Side chain swaps in a minibinder against an anti-sigma factor antagonist

The surface that this binder covered was a mostly helical patch on an anti-sigma factor antagonist from Alphaproteobacteria. It combined exposed hydrophobic side chains with small serine and glycine residues and the long, positively charged side chains of arginine and lysine. The binder was a 63-residue miniprotein that laid two helices across the patch. All structures and binding effects described here were computed rather than measured, and they may be mistaken.

Target sequence: MDIERLEIDGVSVAAPVGRVDSNTARELETVLVPLFDEAKAIAVDFERLTYISSAGLRVVLIAAKLSKAKNVPLALSGLSQPVREVFQISGFAKLFAIHDNRAQAVAALAKS

Starting binder sequence: SRLRRRVLAAYNFFRDLKNLIRGAAEGDGSPELFAIAEHLERIVKATKRRLEEVEAGLVDDDD

Co-folded model of the target and the binder:
């Protein structure tokens, strides 16, 4: 799985590409977890993600917990309509700052 | 059927998510996570009931 990595206005951006399943969720975790020791703020952009499994959602939950524990702001962006519905229906969305696109997530995080 | 597969997939997904959130809630003692897990439990029960109705032939795919 490709994970695009960049920094914009002091915000570390991770943008996974394709599908997050049980095999690739570990790759996403390996990228995200160390950022909470290094980054000032973190944006995860799902615009190029077509599917996320429960294993992938576990990684996202770990990130939310690390954000609180280490006081590193975290935002999500680019959720497809089906994924956004799952987040909203489940109540999972309450755990995150969610934006329509990467630029909005970065702008919000840079203001902090 | 297409309906059965969709309902089954939804049931499995929400059940797995509920278990994930409940496990995290138990580890952290977080009231917010417990509330989300409780909400997901209601969704899981509703989708299980829907799956049982579809499997019994009580509901057709009319959407």
């Amino acid at each position: 799985m490709d994970i695009e990595r960049l920094e914009i206005d002091g915000v570390s951006v991770a943008a996974p590409v394709g599908r997050v399943d049980s095999n690739t969720a570990r790759e996403l975790e390996t990228v995200l977890v160390p950022l909470f020791d290094e980054a000032k703020a973190i944006a995860v952009d799902f615009e190029r993600l077509t599917y996320i499994s429960s294993a992938g959602l576990r990684v996202v939950l770990i990130a939310a917990k690390l954000s609180k524990a280490k006081n590193v702001p975290l935002a999500l962006s680019g959720l497809s309509q089906p994924v956004r519905e799952v987040f909203q229906i489940s109540g999972f969305a309450k755990l995150f700052a969610i934006h329509d696109n990467r630029a909005q997530a970065v702008a919000a995080l840079a203001k902090s | 059927s297409r309906l059965r597969r969709r309902v089954l997939a939804a049931y499995n997904f929400f059940r797995d998510l509920k278990n994930l959130i409940r496990g995290a809630a138990e580890g952290d003692g977080s009231p917010e996570l417990f509330a989300i897990a409780e909400h997901l439990e209601r969704i899981v029960k509703a989708t299980k009931r829907r799956l049982e109705e579809v499997e019994a032939g009580l509901v057709d795919d009319d959407d």

On the binder's first helix, Phe13 rested against target Ser53, Leu57 and Val86, and Phe14 against target Ile89. Binder Leu17, Leu20 and Ile21 together covered target Leu57, Arg58, Leu61 and Phe92, while Asp28 formed a salt bridge with target Lys65. On the second helix, Glu32 paired with target Lys68, and Leu33, Ile36, His39, Leu40 and Ile43 ran along target Leu95, Gly91, Ser90 and Ile89.

Each mutant was made from the best design so far, called the parent, and compared with it. All swaps were in the binder.

The Leu17Ile/Ile36Thr pair seemed to hurt predicted binding. In the parent, Leu17 lay against target Leu57 and Phe92, and Ile36 against target Gly91 and Leu95. The mutant could not be placed reliably on the target, so its contacts were unknown. Isoleucine branches closer to the backbone than leucine, and threonine brings a hydroxyl to a nonpolar contact, so either swap might have spoiled the fit.

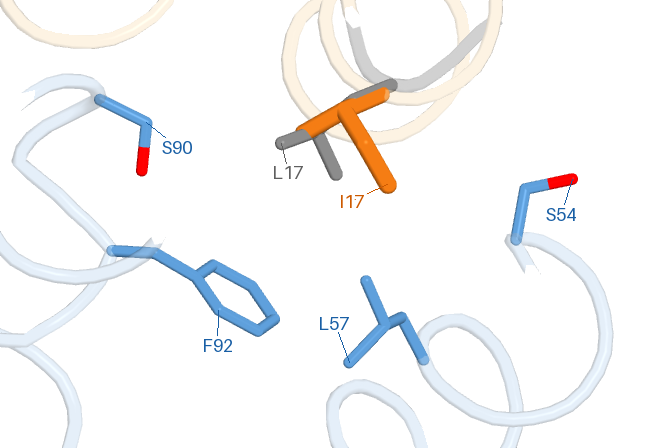
Leu17Ile is shown with the old side chain in gray, the new one in orange, and target Ser54, Leu57, Ser90 and Phe92 in blue. Dashes in these pictures mark polar contacts in a single prediction; the discussion ignores those that don't recur across predictions.

Incorporating Ile36Leu/Ile43Gly left the predicted affinity about the same, and the parent was kept. Leu36 still met target Gly91 but exchanged Leu95 for Phe92. Gly43, having no side chain, gave up the contact that isoleucine had made with target Ile89. Target Ser90 also gained a contact with binder Phe13 and lost one with His39. Gains and losses may have cancelled, although both swaps could also have been neutral.

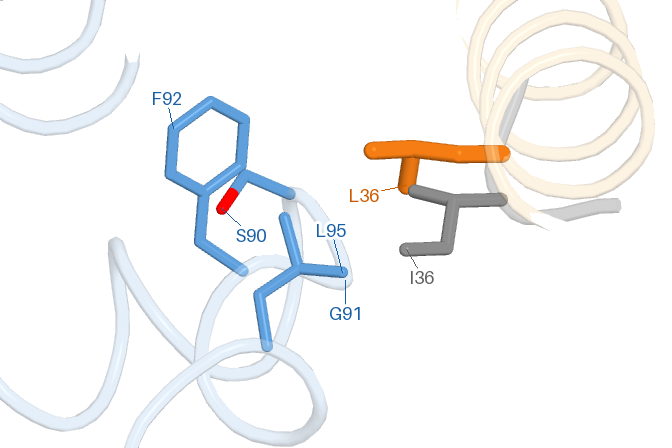
Ile36Leu is shown beside target Ser90, Gly91, Phe92 and Leu95.

When Ile36Val/His39Met was introduced into the parent, modelled binding declined. His39 had made a hydrogen bond to the backbone of target Ile89 and leaned on Ser90. A methionine side chain cannot donate such a bond, and valine offers less surface than isoleucine to target Gly91 and Leu95. Either loss was a plausible cause, but no dependable model of the complex emerged.

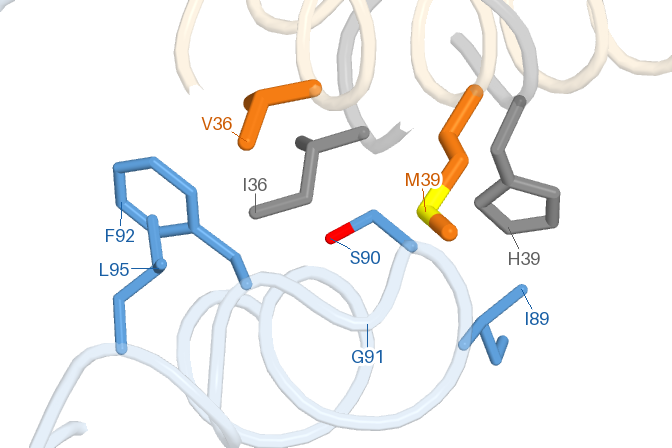
Ile36Val and His39Met appear with target Ile89, Ser90, Gly91, Phe92 and Leu95.

Bearing the Ile21Val swap, the binder was predicted to hold the target with about unchanged strength. Ile21 had reached target Leu61 and Phe92, whereas valine, one carbon smaller, reached only Phe92. Binder Ala24, a helical turn away, settled against Leu61 and perhaps made up the difference. The parent stayed as it was.

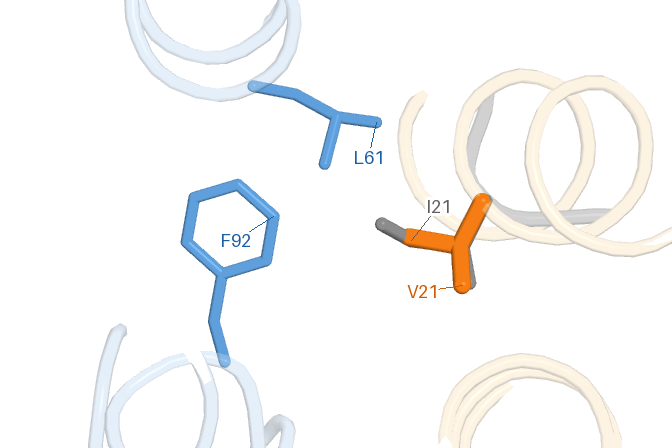
Ile21Val is drawn with target Leu61 and Phe92.

Were the binder to take on Asp16Ser, the calculation indicated, the result would be essentially no change in binding. Aspartate only grazed target Ser54, and serine did the same. This first-helix position lay at the rim of the interface, which probably explained why its charge could be removed at little cost. The swap was not kept.

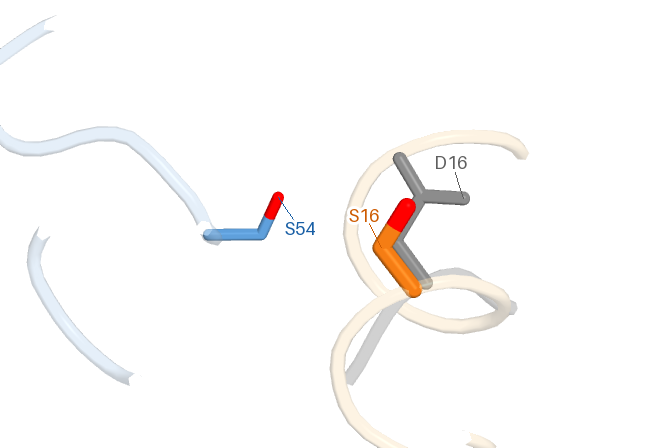
Asp16Ser is shown next to target Ser54.

For the Leu40Lys mutant, computed binding was weaker than that of the parent. Leu40, on the second helix, had sat against target Ser90, and with lysine there the binder found no convincing position on the target. Although serine is polar, it offers no opposite charge, so a lysine enclosed beside it would probably lose water with little in return.

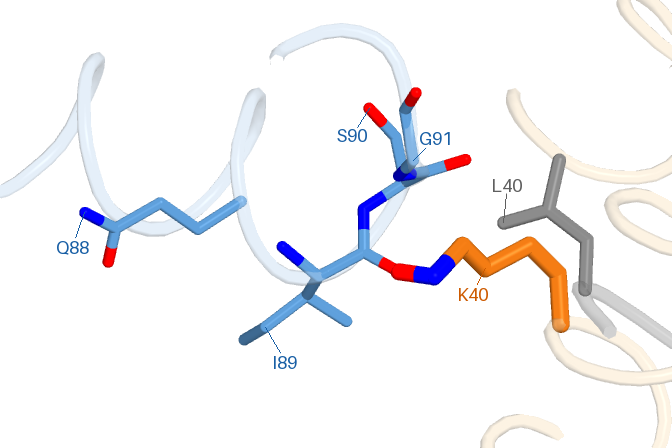
Leu40Lys appears alongside target Gln88, Ile89, Ser90 and Gly91.

Phe14Asp appeared to harm binding in the prediction. The phenylalanine ring had given target Ile89 a broad nonpolar partner, which a short, charged aspartate cannot provide. The mutant's bound arrangement was uncertain, so the loss of that hydrophobic contact was only a likely explanation.

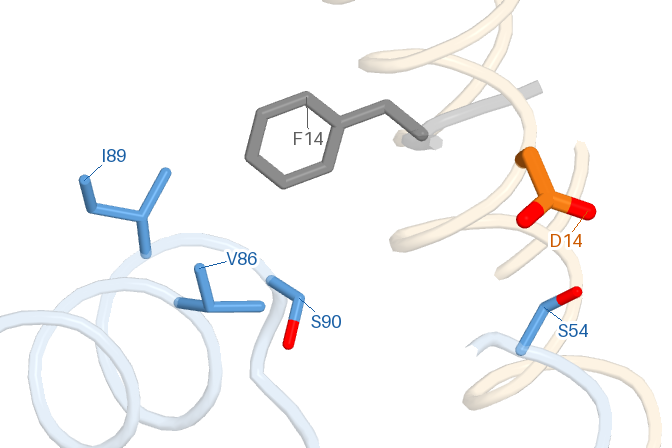
Phe14Asp is laid onto the parent's pose near target Ser54, Val86, Ile89 and Ser90.

Introducing Leu17His reduced the expected affinity, and no trustworthy complex was obtained. Leucine had fitted against target Leu57 and Phe92, whose side chains cannot satisfy the ring nitrogens of histidine with ordinary hydrogen bonds. A preference for leucine's shape as well as its oiliness would fit both this result and the earlier mutant containing Ile17.

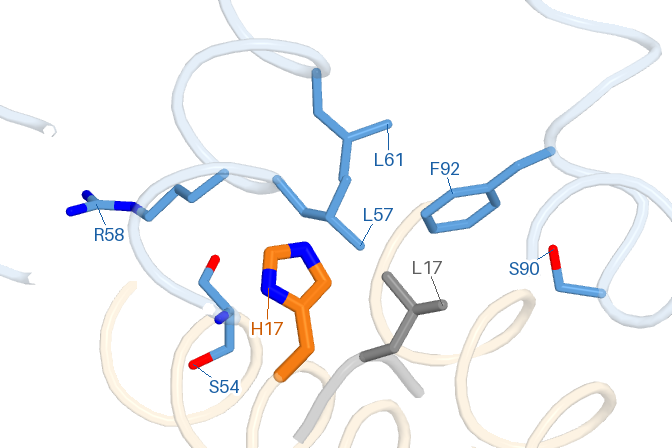
Leu17His is shown among target Ser54, Leu57, Arg58, Leu61, Ser90 and Phe92.

When Phe13Leu/Ile21Lys was placed in the parent, predicted binding fell. The first swap shrank the side chain that had spanned target Ser53, Leu57 and Val86. The second put a charge where isoleucine had met target Leu61 and Phe92. Burying a charge is usually costly, but the new contacts could not be established and the effects of the swaps could not be separated.

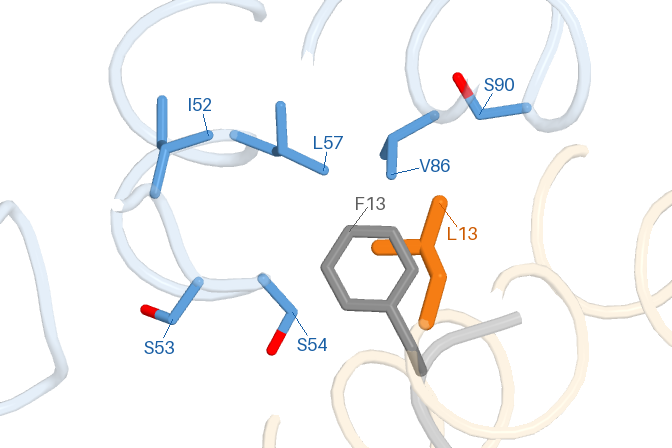
Phe13Leu is drawn with target Ile52, Ser53, Ser54, Leu57, Val86 and Ser90.

Carrying Leu20Ile/Ala24Glu, the binder was predicted to bind more strongly. Ala24 had only brushed target Leu61 and Lys65. The longer glutamate lay along Leu61 and formed salt bridges with target Arg58 and Lys65, suiting a spot where positive charges flank a hydrophobic residue. Ile20 kept leucine's contact with target Arg58 and traded Leu61 for Ser54. The charge pairing was an appealing explanation, though neither swap was tested alone. Both were carried forward in the new parent.

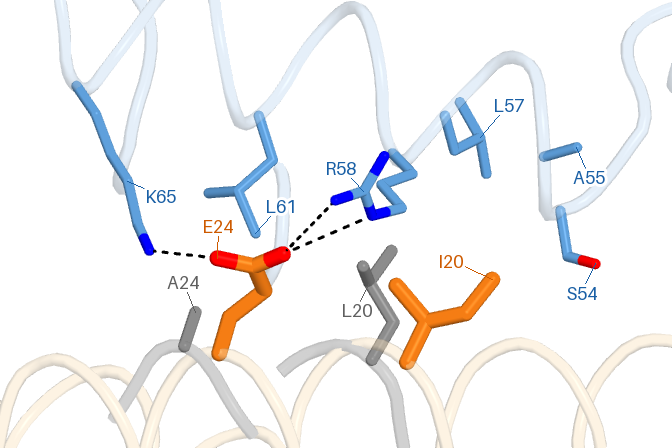
Leu20Ile and Ala24Glu appear with target Ser54, Ala55, Leu57, Arg58, Leu61 and Lys65.

With Ile20Asn added to that parent, the computed result was a loss of binding. Like isoleucine, asparagine rested on target Arg58, and it made a hydrogen bond to the backbone of Ser54 in place of simple packing. Binder Leu33 also picked up target Leu61. These contacts did not explain the loss. In general, however, a new hydrogen bond must repay the ones broken with water, and asparagine is less comfortable in a helix than isoleucine.

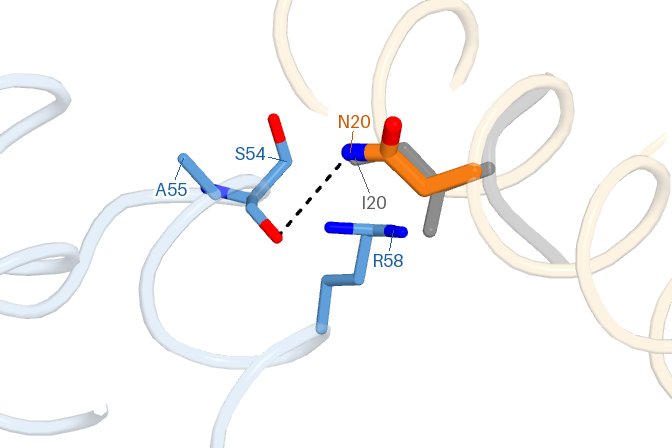
Ile20Asn is shown beside target Ser54, Ala55 and Arg58.

In the Ile20Glu/Glu24Trp mutant, modelled binding was weaker than in the parent. Glu20 left isoleucine's place beside target Ser54 and took over the former role of Glu24, bridging to target Arg58 and Lys65 and touching Leu61. Trp24 lay against target Ala64 and Lys65. Elsewhere, binder Ile21 gained target Leu61 and binder Glu32 lost Leu95. Since the same target charges were still paired, the result suggested that the position of the acid, or the packing around it, also mattered.

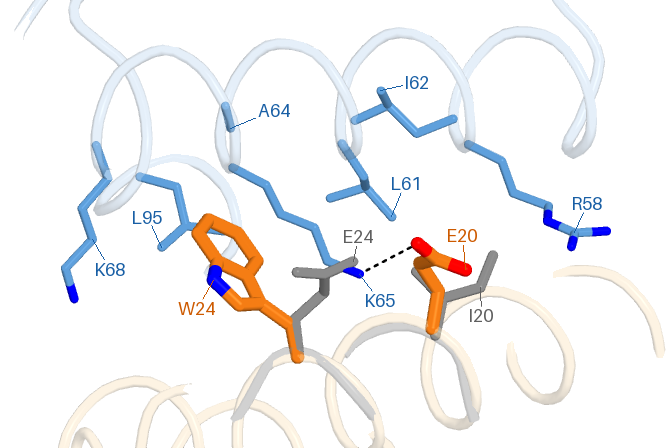
Glu24Trp and Ile20Glu are shown with the old binder laid onto the new pose, near target residues including Arg58, Leu61, Ala64 and Lys65.

The Phe13Arg/Ile36Tyr combination seemed to impair predicted binding, and the binder shifted on the target. Arg13 left the phenylalanine's site on target Ser53, Ser54, Leu57 and Val86 to lie against Tyr51 and hydrogen bond to the backbone of Ile52. Tyr36 met target Leu61 and Lys65 instead of Gly91 and Leu95. Binder Arg6 gained a salt bridge with target Glu85, and binder Phe14 reached Leu57 and Ser90, but binder Ile20, Ile21 and Glu24 lost touch with target Ser54, Phe92 and Leu61, respectively. The new contacts apparently did not make up for those displaced.

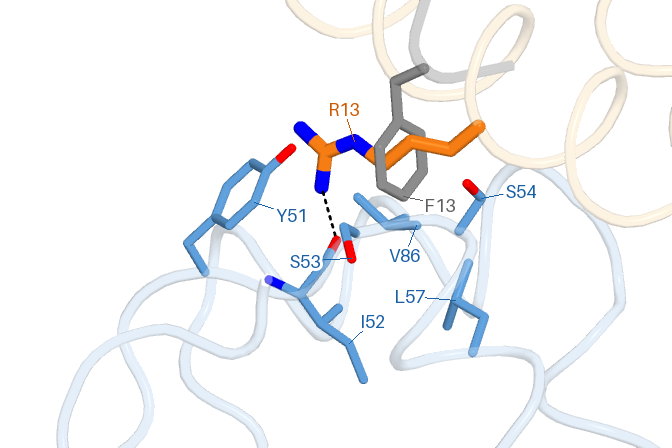
Phe13Arg is drawn among target Tyr51, Ile52, Ser53, Ser54, Leu57 and Val86.

Incorporating Glu24Lys/Glu32Ala sharply reduced the predicted affinity and left the binder without a reliable placement. Lys24 put a positive charge where glutamate had paired with target Arg58 and Lys65, probably turning attraction into repulsion. Ala32 removed another acid and shortened a side chain that had touched target Leu95, so the charge reversal could not be given all the blame.

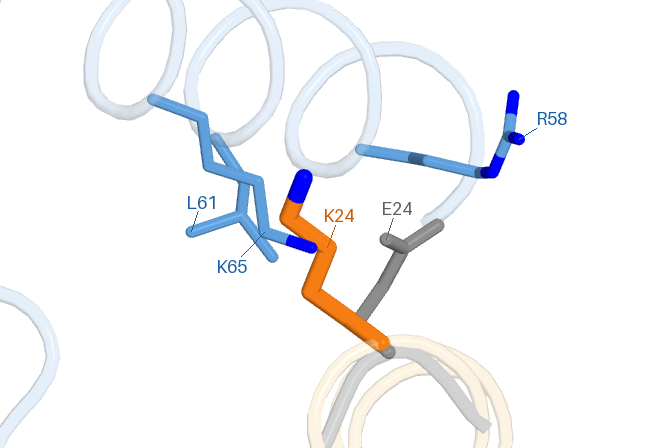
Glu24Lys is laid onto the parent's pose beside target Arg58, Leu61 and Lys65.

When Ile20Tyr/Glu32Asp entered the parent, computed binding declined. Tyr20 covered target Arg58 and Leu61, where isoleucine had met Ser54 and Arg58, and binder Glu24 lost its salt bridge to that arginine. The shorter Asp32 scarcely reached target Leu95, although binder Phe14 gained a contact with Ile89. The bulky ring may have disturbed its neighbor's charge pairing, and the shortened acid may have added to the cost.

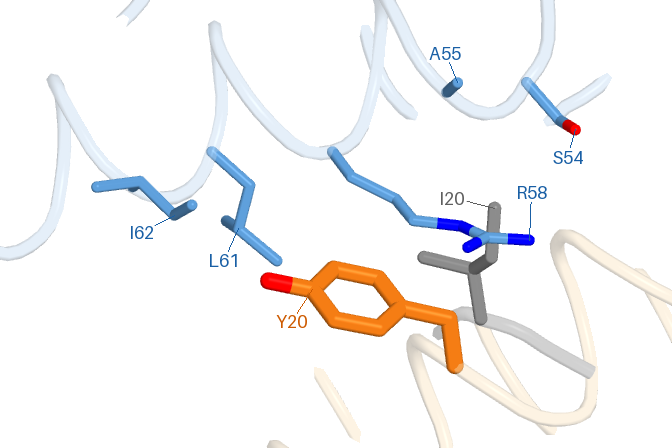
Ile20Tyr appears with target Ser54, Ala55, Arg58, Leu61 and Ile62.

Bearing Ile36Leu/Ile43Val, the binder was expected to bind far more strongly, and this mutant became the parent. Leu36 again touched target Gly91 and Phe92 in place of Gly91 and Leu95, while Val43 preserved the contact with target Ile89. On the other helix, Phe14 gained contacts with target Ile89 and Ser90, and Leu17 with target Phe92, suggesting that both helices had seated more snugly. Leu36 had brought no predicted gain when paired with Gly43, so keeping a side chain at position 43 may have mattered. Positions 20 and 24 had also changed since then, however, so the comparison did not isolate the cause.

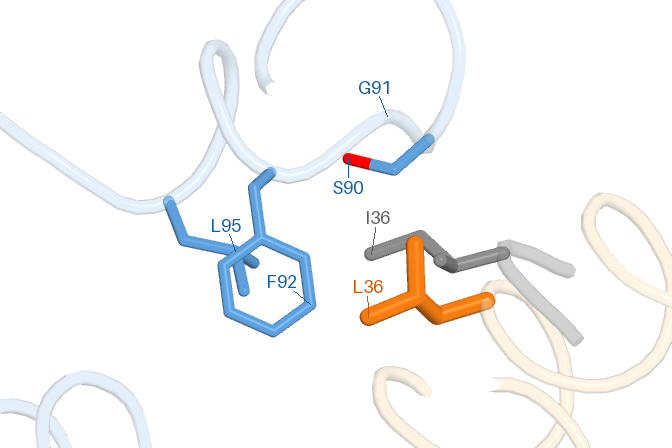
Ile36Leu is drawn with target Ser90, Gly91, Phe92 and Leu95.

Were this parent to take on Phe14Ala, the prediction showed, the result would be a large loss of binding. The ring had covered target Ile89 and Ser90, whereas alanine made no lasting contact. The effect spread, as binder Phe13 lost target Ser53 and Ser54, and binder Leu17 lost target Leu57. Alanine is uncharged and favors helices, so this result and the aspartate mutant together pointed to a need for nonpolar bulk here.

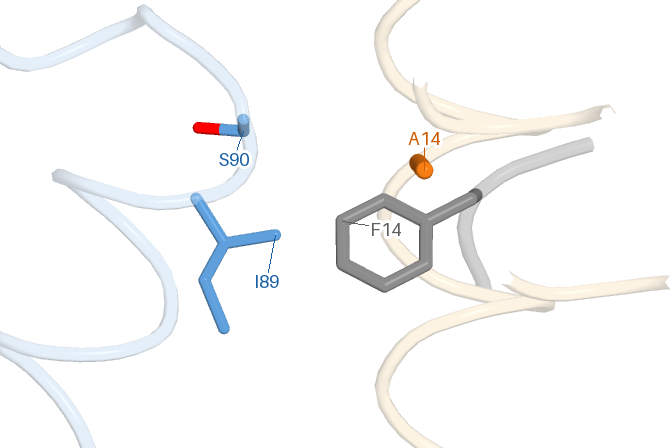
Phe14Ala is shown next to target Ile89 and Ser90.

For the Ile21Val mutant of the current parent, predicted binding was stronger, and the swap was kept. Both isoleucine and valine touched target Phe92, so the direct contact did not explain the gain. Binder Asp28 and Leu33, however, now rested against target Lys65, perhaps because the smaller side chain let that end of the binder settle closer. The same swap had been about neutral in the starting design, which showed that its computed value depended on the surrounding residues.

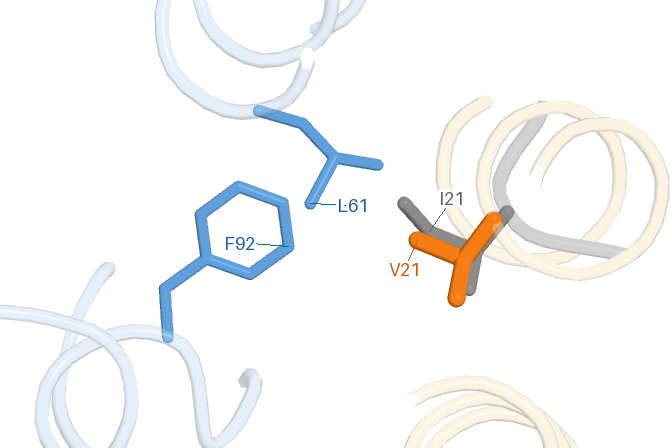
Ile21Val appears beside target Leu61 and Phe92.

This last mutant was the best design overall. It differed from the start by Leu20Ile/Ile21Val/Ala24Glu/Ile36Leu/Ile43Val, was predicted to bind far better, and had a confidently modelled interface.

Final binder sequence: SRLRRRVLAAYNFFRDLKNIVRGEAEGDGSPELFALAEHLERVVKATKRRLEEVEAGLVDDDD

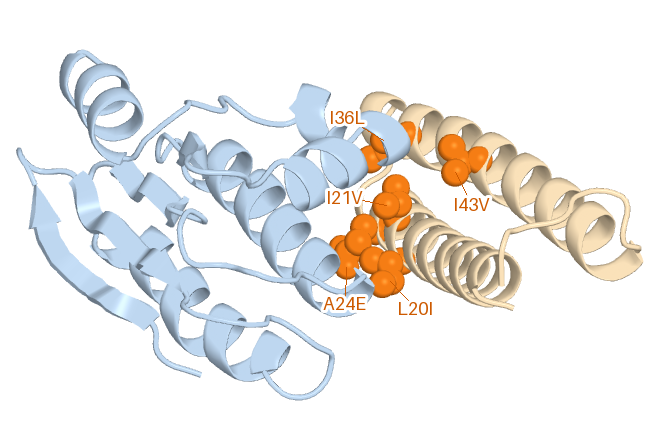
The whole final complex is shown with the target in pale blue, the binder in pale orange, and the side chains that differ from the start as orange spheres.

Taken together, the predictions favored a hydrophobic center with acidic residues along one edge. On the binder's first helix, this meant aromatic rings at 13 and 14 over target Leu57, Val86 and Ile89, leucine at 17 against target Leu57 and Phe92, and compact nonpolar residues at 20 and 21. On the second helix, it meant Leu36 against target Gly91, Phe92 and Leu95 in combination with Val43 against Ile89, while His39 bonded to the target backbone and Leu40 covered target Ser90. At the edge, binder Glu24 paired with target Arg58 and Lys65, Asp28 with Lys65, and Glu32 with Lys68. Position 16 tolerated serine as readily as aspartate.

The clearest things to avoid, judged from single swaps, were a small or charged residue at 14, histidine at 17, asparagine at 20 and lysine at 40. With less certainty, the paired swaps argued against positive charge at 13, 21 or 24, bulky rings at 20, 24 or 36, shorter side chains at 32 or 36, and replacing His39.